Researcher: The target is a DUF6883 domain-containing protein from Nostocales, possibly just one domain of it: MKLPNPECAIVEIDKIAGYCLNPEHPEGKHKARVFKSALDLDLDDAEELQAILLQAVVNYDAIPGKRNPYGQKYIIDFPLNRSDKQAIIQSVWIVLNNEGFPRLVTCYVI

The starting nanobody, numbered sequentially, is: QVKLQESGGGLVQPGESLTLSCAVSVRGFRDFALGWYRQAPGKQREMVASITFVGGTKYLDSVKGRFTVSRDNTKNTVKLQMNSLKPEDTAIYYCNAFYLFSEGDYEYWGQGTQVTVSS

Modelled complex:
């Protein structure tokens, strides 16, 4: 099942550059390291990863994740080929209760 | 380490106002959703007001128009302005902080502040 209004999805570059690909983040640094080793993606590639995630939310089915007081989380797993490497990316999205479109929560290689 | 500290509770007469404040010691406060919950004796805790990281607010129906939640991302505070207080508003009020930007949910609670509206 596709997420609602996937073409209106929001992927904030600050979440990608500040967390997902940030080797200096106390909690995200391990995810950043795996992005580098598995796909040769690093901080300089934040805009590329943003574009990849915006396409993924349109092109791949989601499964429901956790519900919380602010919204419903969803998970989209999708393959990515880059630099002669391939991996599966797990992306986590939320649809806030008073909105009708997905926002990226986080992503990492699995 | 996340710490939440409420202040501003007290004893008031019906129709009076109180302002609750919650100081939140955390990195990345602007990414948190913040809320006020209350629990009266013998009742379950209920959400009274919430404010998301994008400024969206939600209120319990019985407090709409009387209560206003706001946040200050430079002081790392969330406030609840409570106007036209009624005896039914008597409860312990808790500050809540909720981090949405991880695969799991992280939720943090203050110790609570008593609000008593005399009957």
């Amino acid at each position: 099942m596709k997420l609602p209004n996937p073409e209106c999805a929001i992927v904030e570059i600050d979440k990608i550059a500040g967390y997902c690909l940030n080797p200096e983040h106390p909690e995200g640094k391990h995810k950043a390291r795996v992005f580098k080793s598995a796909l040769d993606l690093d901080l300089d590639d934040a805009e590329e990863l943003q574009a990849i995630l915006l396409q993924a939310v349109v092109n791949y089915d989601a499964i429901p994740g956790k519900r919380n007081p602010y919204g419903q989380k969803y998970i989209i797993d999708f393959p990515l080929n880059r630099s002669d490497k391939q991996a599966i990316i797990q992306s986590v999205w939320i649809v806030l209760n008073n909105e009708g479109f997905p926002r990226l929560v986080t992503c990492y290689v699995i | 380490q996340v710490k939440l500290q409420e202040s501003g509770g007290g004893l008031v007469q019906p129709g009076e106002s109180l302002t609750l404040s919650c100081a939140v010691s955390v990195r990345g406060f602007r990414d948190f959703a913040l809320g006020w919950y209350r629990q009266a004796p013998g009742k379950q805790r209920e959400m009274v007001a919430s404010i998301t990281f994008v400024g969206g607010t939600k209120y319990l129906d019985s407090v709409k128009g009387r209560f206003t939640v706001s946040r200050d991302n430079t002081k790392n505070t969330v406030k609840l302005q409570m106007n036209s207080l009624k005896p039914e508003d008597t409860a312990i009020y808790y500050c809540n902080a909720f981090y949405l930007f991880s695969e799991g949910d992280y939720e943090y609670w203050g110790q609570g502040t008593q609000v008593t509206v005399s009957s």

Modeller: All structures here are computed, and every statement about binding is a prediction from a modelled interface, not a measurement.

Researcher: What do L34V and K58Q do to the starting design?

Modeller: Predicted binding is stronger, so this mutant becomes the running best. In CDR2, K58 has no steady contact, whereas glutamine's neutral amide hydrogen-bonds to target N97. CDR1 position 34 only grazes target Y70 with either side chain, but the neighbouring G35 gains a backbone hydrogen bond to that tyrosine. Either substitution could be responsible.

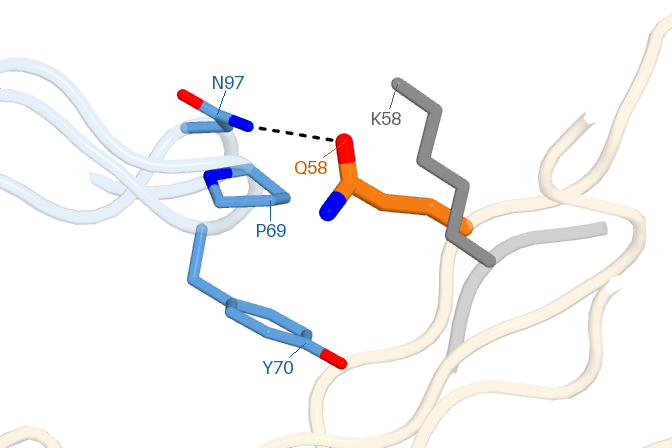
K58Q near target P69, Y70 and N97, with the old side chain gray, the new one orange and target residues blue. In every panel, a dashed line is a polar contact in that particular model; a bond that most other predictions lack is treated as absent in the text.

Researcher: What about T52I in CDR2?

Modeller: It is expected to hurt, so T52 stays. Threonine rests against target Y70, while isoleucine only brushes Y70, L96 and N98. Binder E103 gains a backbone hydrogen bond to target K73, but G35 loses its bond to Y70. Here the extra hydrophobic bulk buys no closer fit.

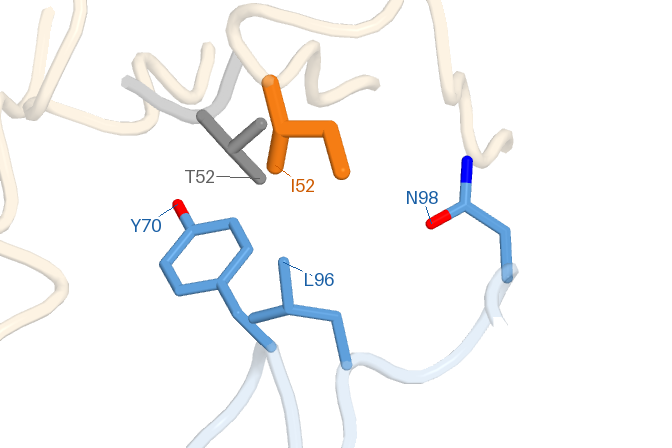
T52I with target Y70, L96 and N98.

Researcher: And S50T together with F101T?

Modeller: The modelled interface deteriorates sharply, and both are dropped. CDR2 position 50 lies against target Y70 either way. In CDR3, the F101 ring packs against target K15 and V105, which the short threonine hardly reaches. Losing that nonpolar cover is the likelier cause, though the pair isn't separated.

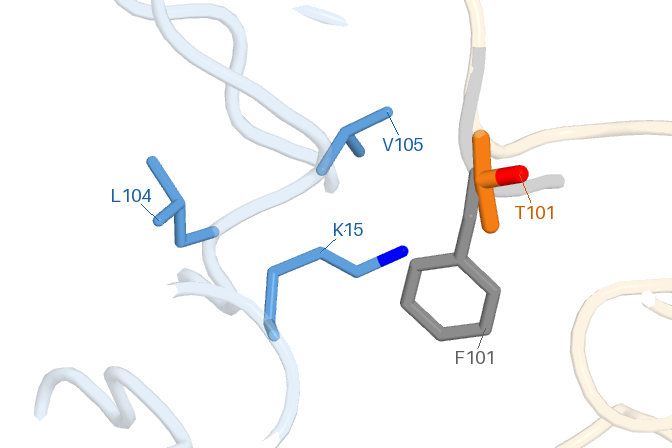
F101T with target K15, L104 and V105.

Researcher: How does a mutant with V34M, F53Y and F98W fare?

Modeller: Predicted binding is weaker, so none is kept. In CDR3, tryptophan retains F98's contacts with target N68, P69 and Y70, and M34 remains peripheral. In CDR2, tyrosine loosens the packing F53 has with target L96 and R103, although binder V54 now leans on R103. The salt bridge from binder D31 to target K15 disappears, as does the G35 hydrogen bond. The blame can't be assigned to one substitution.

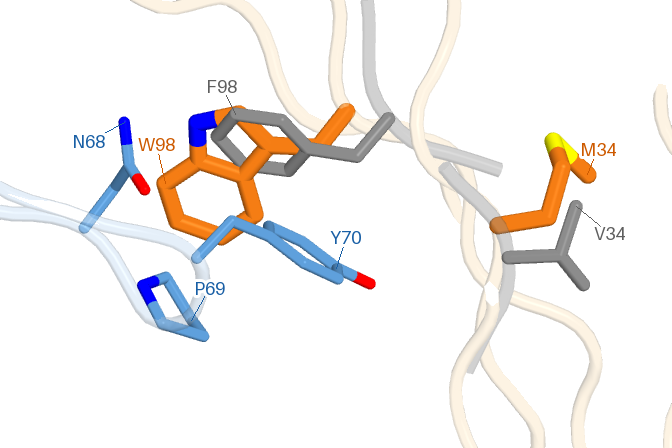
F98W and V34M with target N68, P69 and Y70.

Researcher: Suppose CDR2 takes V54K alone.

Modeller: That is expected to hurt badly, and valine stays. V54 sits lightly by target L96, E99 and R103. Lysine forms a salt bridge with target E12, but also presses against the positively charged R103. That repulsion plausibly outweighs the new ion pair.

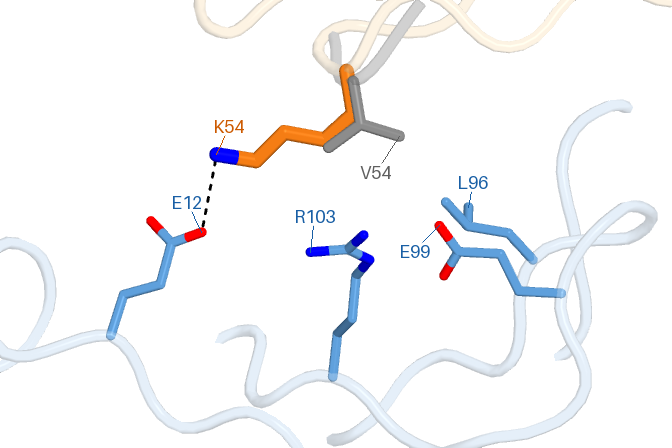
V54K with target E12, L96, E99 and R103.

Researcher: What happens with Q58E?

Modeller: Predicted binding is about the same, and Q58 remains. Glutamate gives up the hydrogen bond to target N97 and only skims N97 and N98, which suggests the bond contributes little.

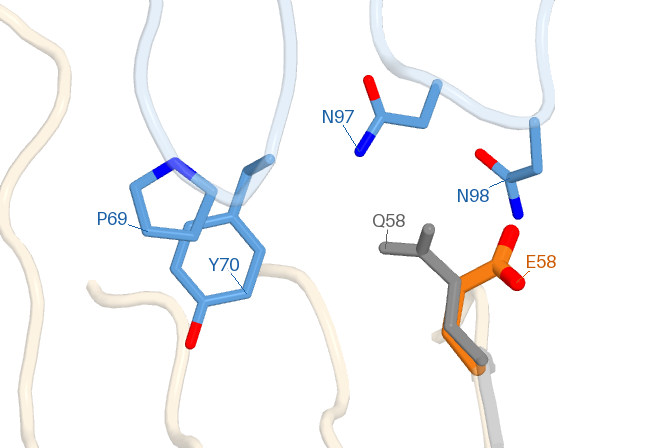
Q58E with target P69, Y70, N97 and N98.

Researcher: How about F98K and S102M, both in CDR3?

Modeller: The modelled interface deteriorates greatly, so neither carries forward. M102 keeps serine's hydrogen bond to target K73, since it comes from the backbone. K98 still meets target N68 and Y70 but loses P69. A flexible, charged chain is probably a poor replacement for a flat ring there, though methionine may share the cost.

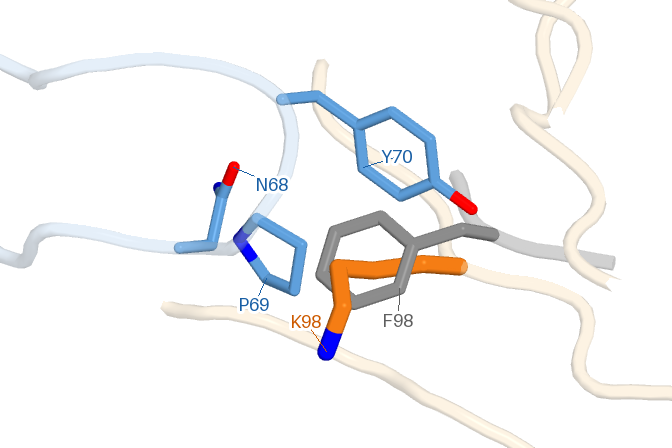
F98K with target N68, P69 and Y70.

Researcher: What is the effect of G56D, E103P and D105L?

Modeller: Predicted binding is far weaker, and the running best stands. In CDR3, E103 has a salt bridge to target K31 and lies against Y108, while D105 pairs with target K73. Proline and leucine carry no charge and make only glancing contacts. Meanwhile, CDR2 position 56 goes from no steady contact to placing a negative charge near target E99. All three changes look electrostatically unfavourable.

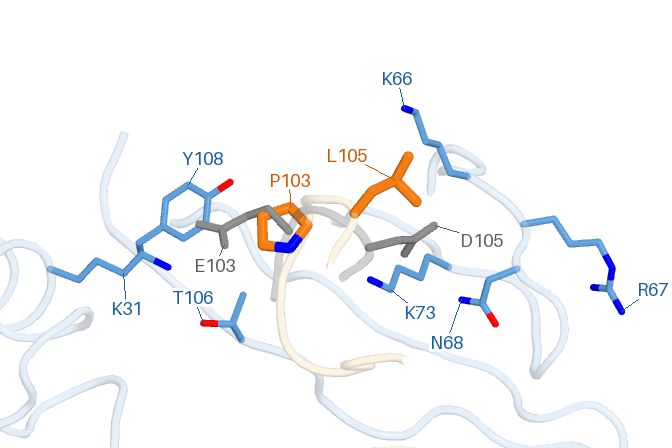
E103P and D105L with target K31, K66, R67, N68, K73, T106 and Y108.

Researcher: And if T52I comes with G56A and Q58R?

Modeller: The combination is expected to hurt substantially and is set aside. I52 lies against target Y70 as threonine does, and A56 just grazes target N98. R58 trades glutamine's hydrogen bond for packing against target N97. Binder D31 also loses its salt bridge to target K15, which may matter, but these contacts don't single out a culprit.

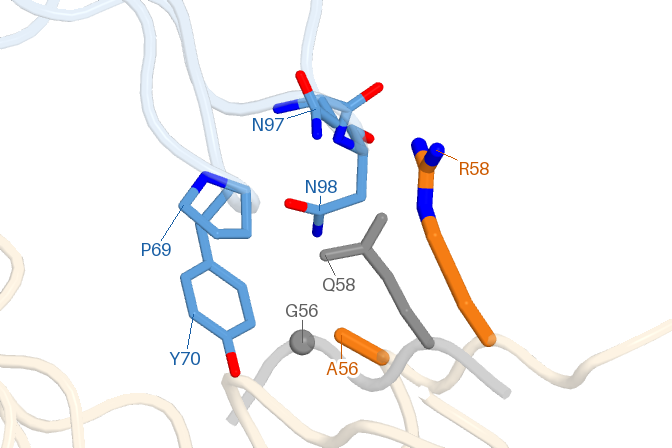
Q58R and G56A with target P69, Y70, N97 and N98.

Researcher: Does Q58Y make a difference?

Modeller: The modelled interface is about as good as before, so glutamine is retained. Tyrosine has no steady target contact, which again suggests that the bond to target N97 is dispensable.

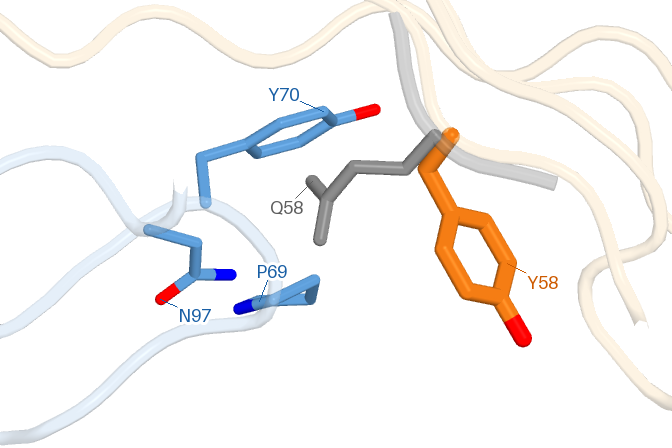
Q58Y with target P69, Y70 and N97.

Researcher: What does G104P do in CDR3?

Modeller: It is expected to help, and this mutant is the new running best. Like glycine, proline has only marginal contact with target K73, but the adjacent binder E103 gains a salt bridge to that lysine. Proline restricts the backbone, so it may hold the loop in a shape that presents the glutamate well.

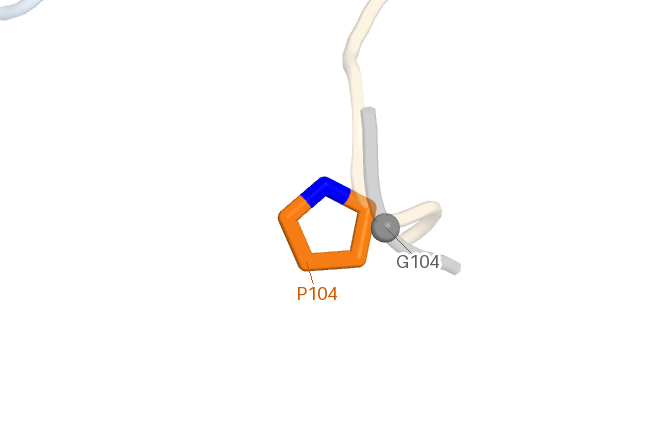
G104P, with no target residue close enough to be drawn.

Researcher: On that background, what about A33L and F98Y?

Modeller: Predicted binding is essentially unchanged, and neither is adopted. L33 in CDR1 keeps alanine's contact with target Y70, and Y98 keeps phenylalanine's with target N68, P69 and Y70. Binder M47 moves onto Y70 as T52 and L100 leave it. L100 instead meets target I94 and makes a backbone hydrogen bond to K73, while Q58 loses its bond to target N97. The gains and losses seem to cancel.

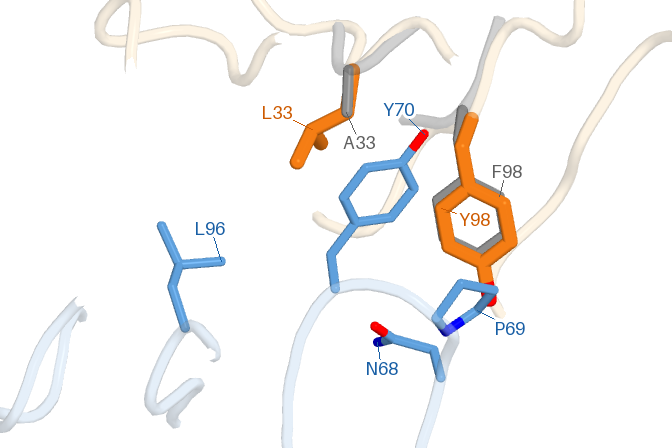
F98Y and A33L with target N68, P69, Y70 and L96.

Researcher: How does T52I alone fare with P104 in place?

Modeller: The modelled interface deteriorates, so threonine stays. Both side chains sit against target Y70, and the contacts don't explain the difference.

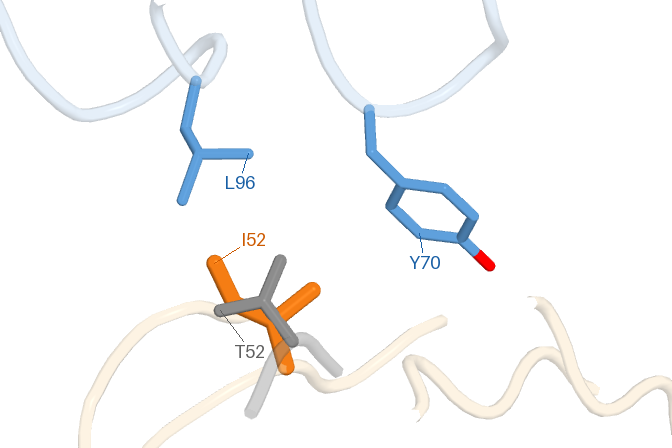
T52I with target Y70 and L96.

Researcher: And V54T alone?

Modeller: It is expected to make little difference and isn't kept. Threonine is about valine's size and stays loosely beside target E99 and R103, losing only a faint touch on L96. Unlike lysine, it brings no charge to the arginine.

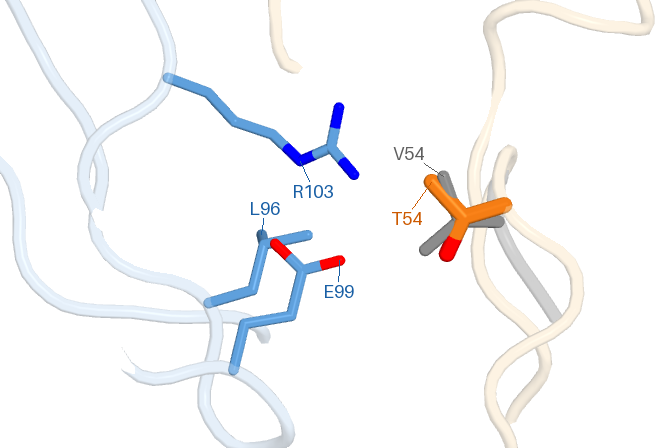
V54T with target L96, E99 and R103.

Researcher: What if T52I and V54T are combined with E107D?

Modeller: Predicted binding is stronger, and all three enter the running best. The local contacts change little: I52 rests on target Y70, T54 stays peripheral, and CDR3 position 107 has no steady contact with either acid. Elsewhere, binder R30 gains a salt bridge to target E12, though near the like-charged K15. Framework M47 packs against Y70, and F53 loses target L96. Since T52I alone is unfavourable and V54T neutral, the gain presumably comes from E107D or from the combination, perhaps through a small shift in how the binder sits.

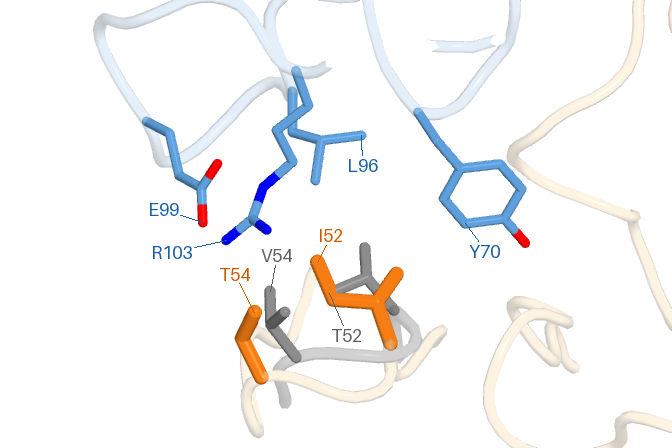
T52I and V54T with target Y70, L96, E99 and R103.

Researcher: What comes of F98L with D105N?

Modeller: They are expected to hurt, so the running best holds. Leucine keeps target Y70 but loses the ring's contacts with N68 and P69. Asparagine hydrogen-bonds to target N68 and K73, but cannot make aspartate's salt bridge to K73. Either loss could account for the result.

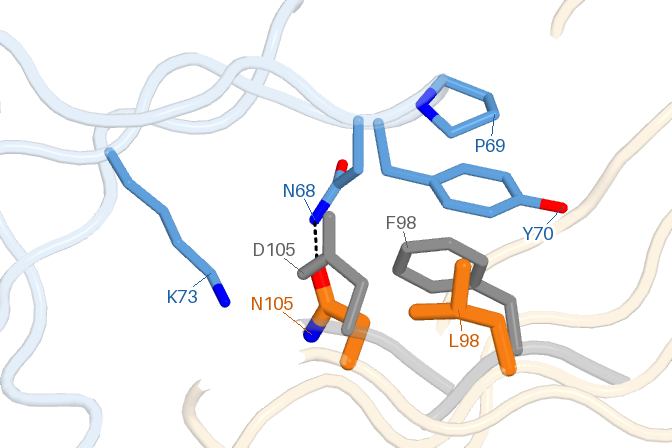
F98L and D105N with target N68, P69, Y70 and K73.

Researcher: Which design is best overall?

Modeller: The one carrying L34V, T52I, V54T, K58Q, G104P and E107D. Its predicted binding is far stronger than the starting design's, and its modelled interface is confident. The sequence is: QVKLQESGGGLVQPGESLTLSCAVSVRGFRDFAVGWYRQAPGKQREMVASIIFTGGTQYLDSVKGRFTVSRDNTKNTVKLQMNSLKPEDTAIYYCNAFYLFSEPDYDYWGQGTQVTVSS

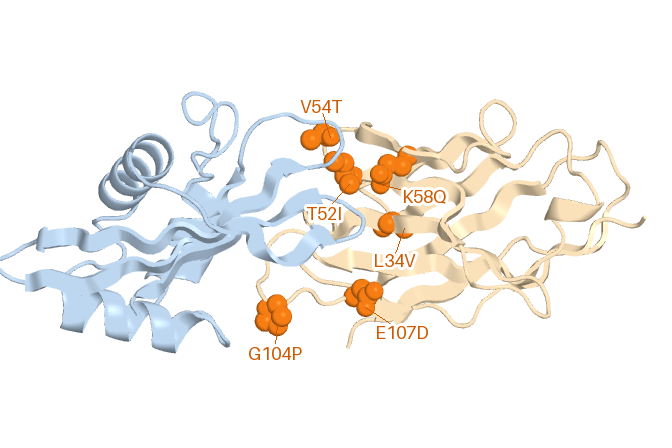
The whole final complex, with the target pale blue, the binder pale orange and side chains that differ from the start as orange spheres.

Researcher: What does this target want from a binder?

Modeller: The predictions favor close packing around target Y70, supplied here by binder A33, M47, S50, I52, F98 and L100. Position 98 appears to suit phenylalanine or tyrosine, which also cover target N68 and P69. They favor keeping F101 against target K15 and V105, and F53 against target R103, although none of these rings is changed in isolation.

Acidic side chains suit the target's lysines, with binder D31 facing K15 and both E103 and D105 facing K73. The S102 backbone also bonds to K73, and proline at 104 seems to support that loop. Binder position 58 tolerates glutamine, glutamate or tyrosine, while 54 suits a small, uncharged residue.

The predictions argue against a positive charge at 54 beside target R103 and, less certainly, against an acid at 56 near target E99, removing the acids at 103 and 105, or replacing the rings at 98 and 101 with non-aromatic side chains. Isoleucine at 52 is favored only in company with T54 and D107, so that substitution should be judged in context.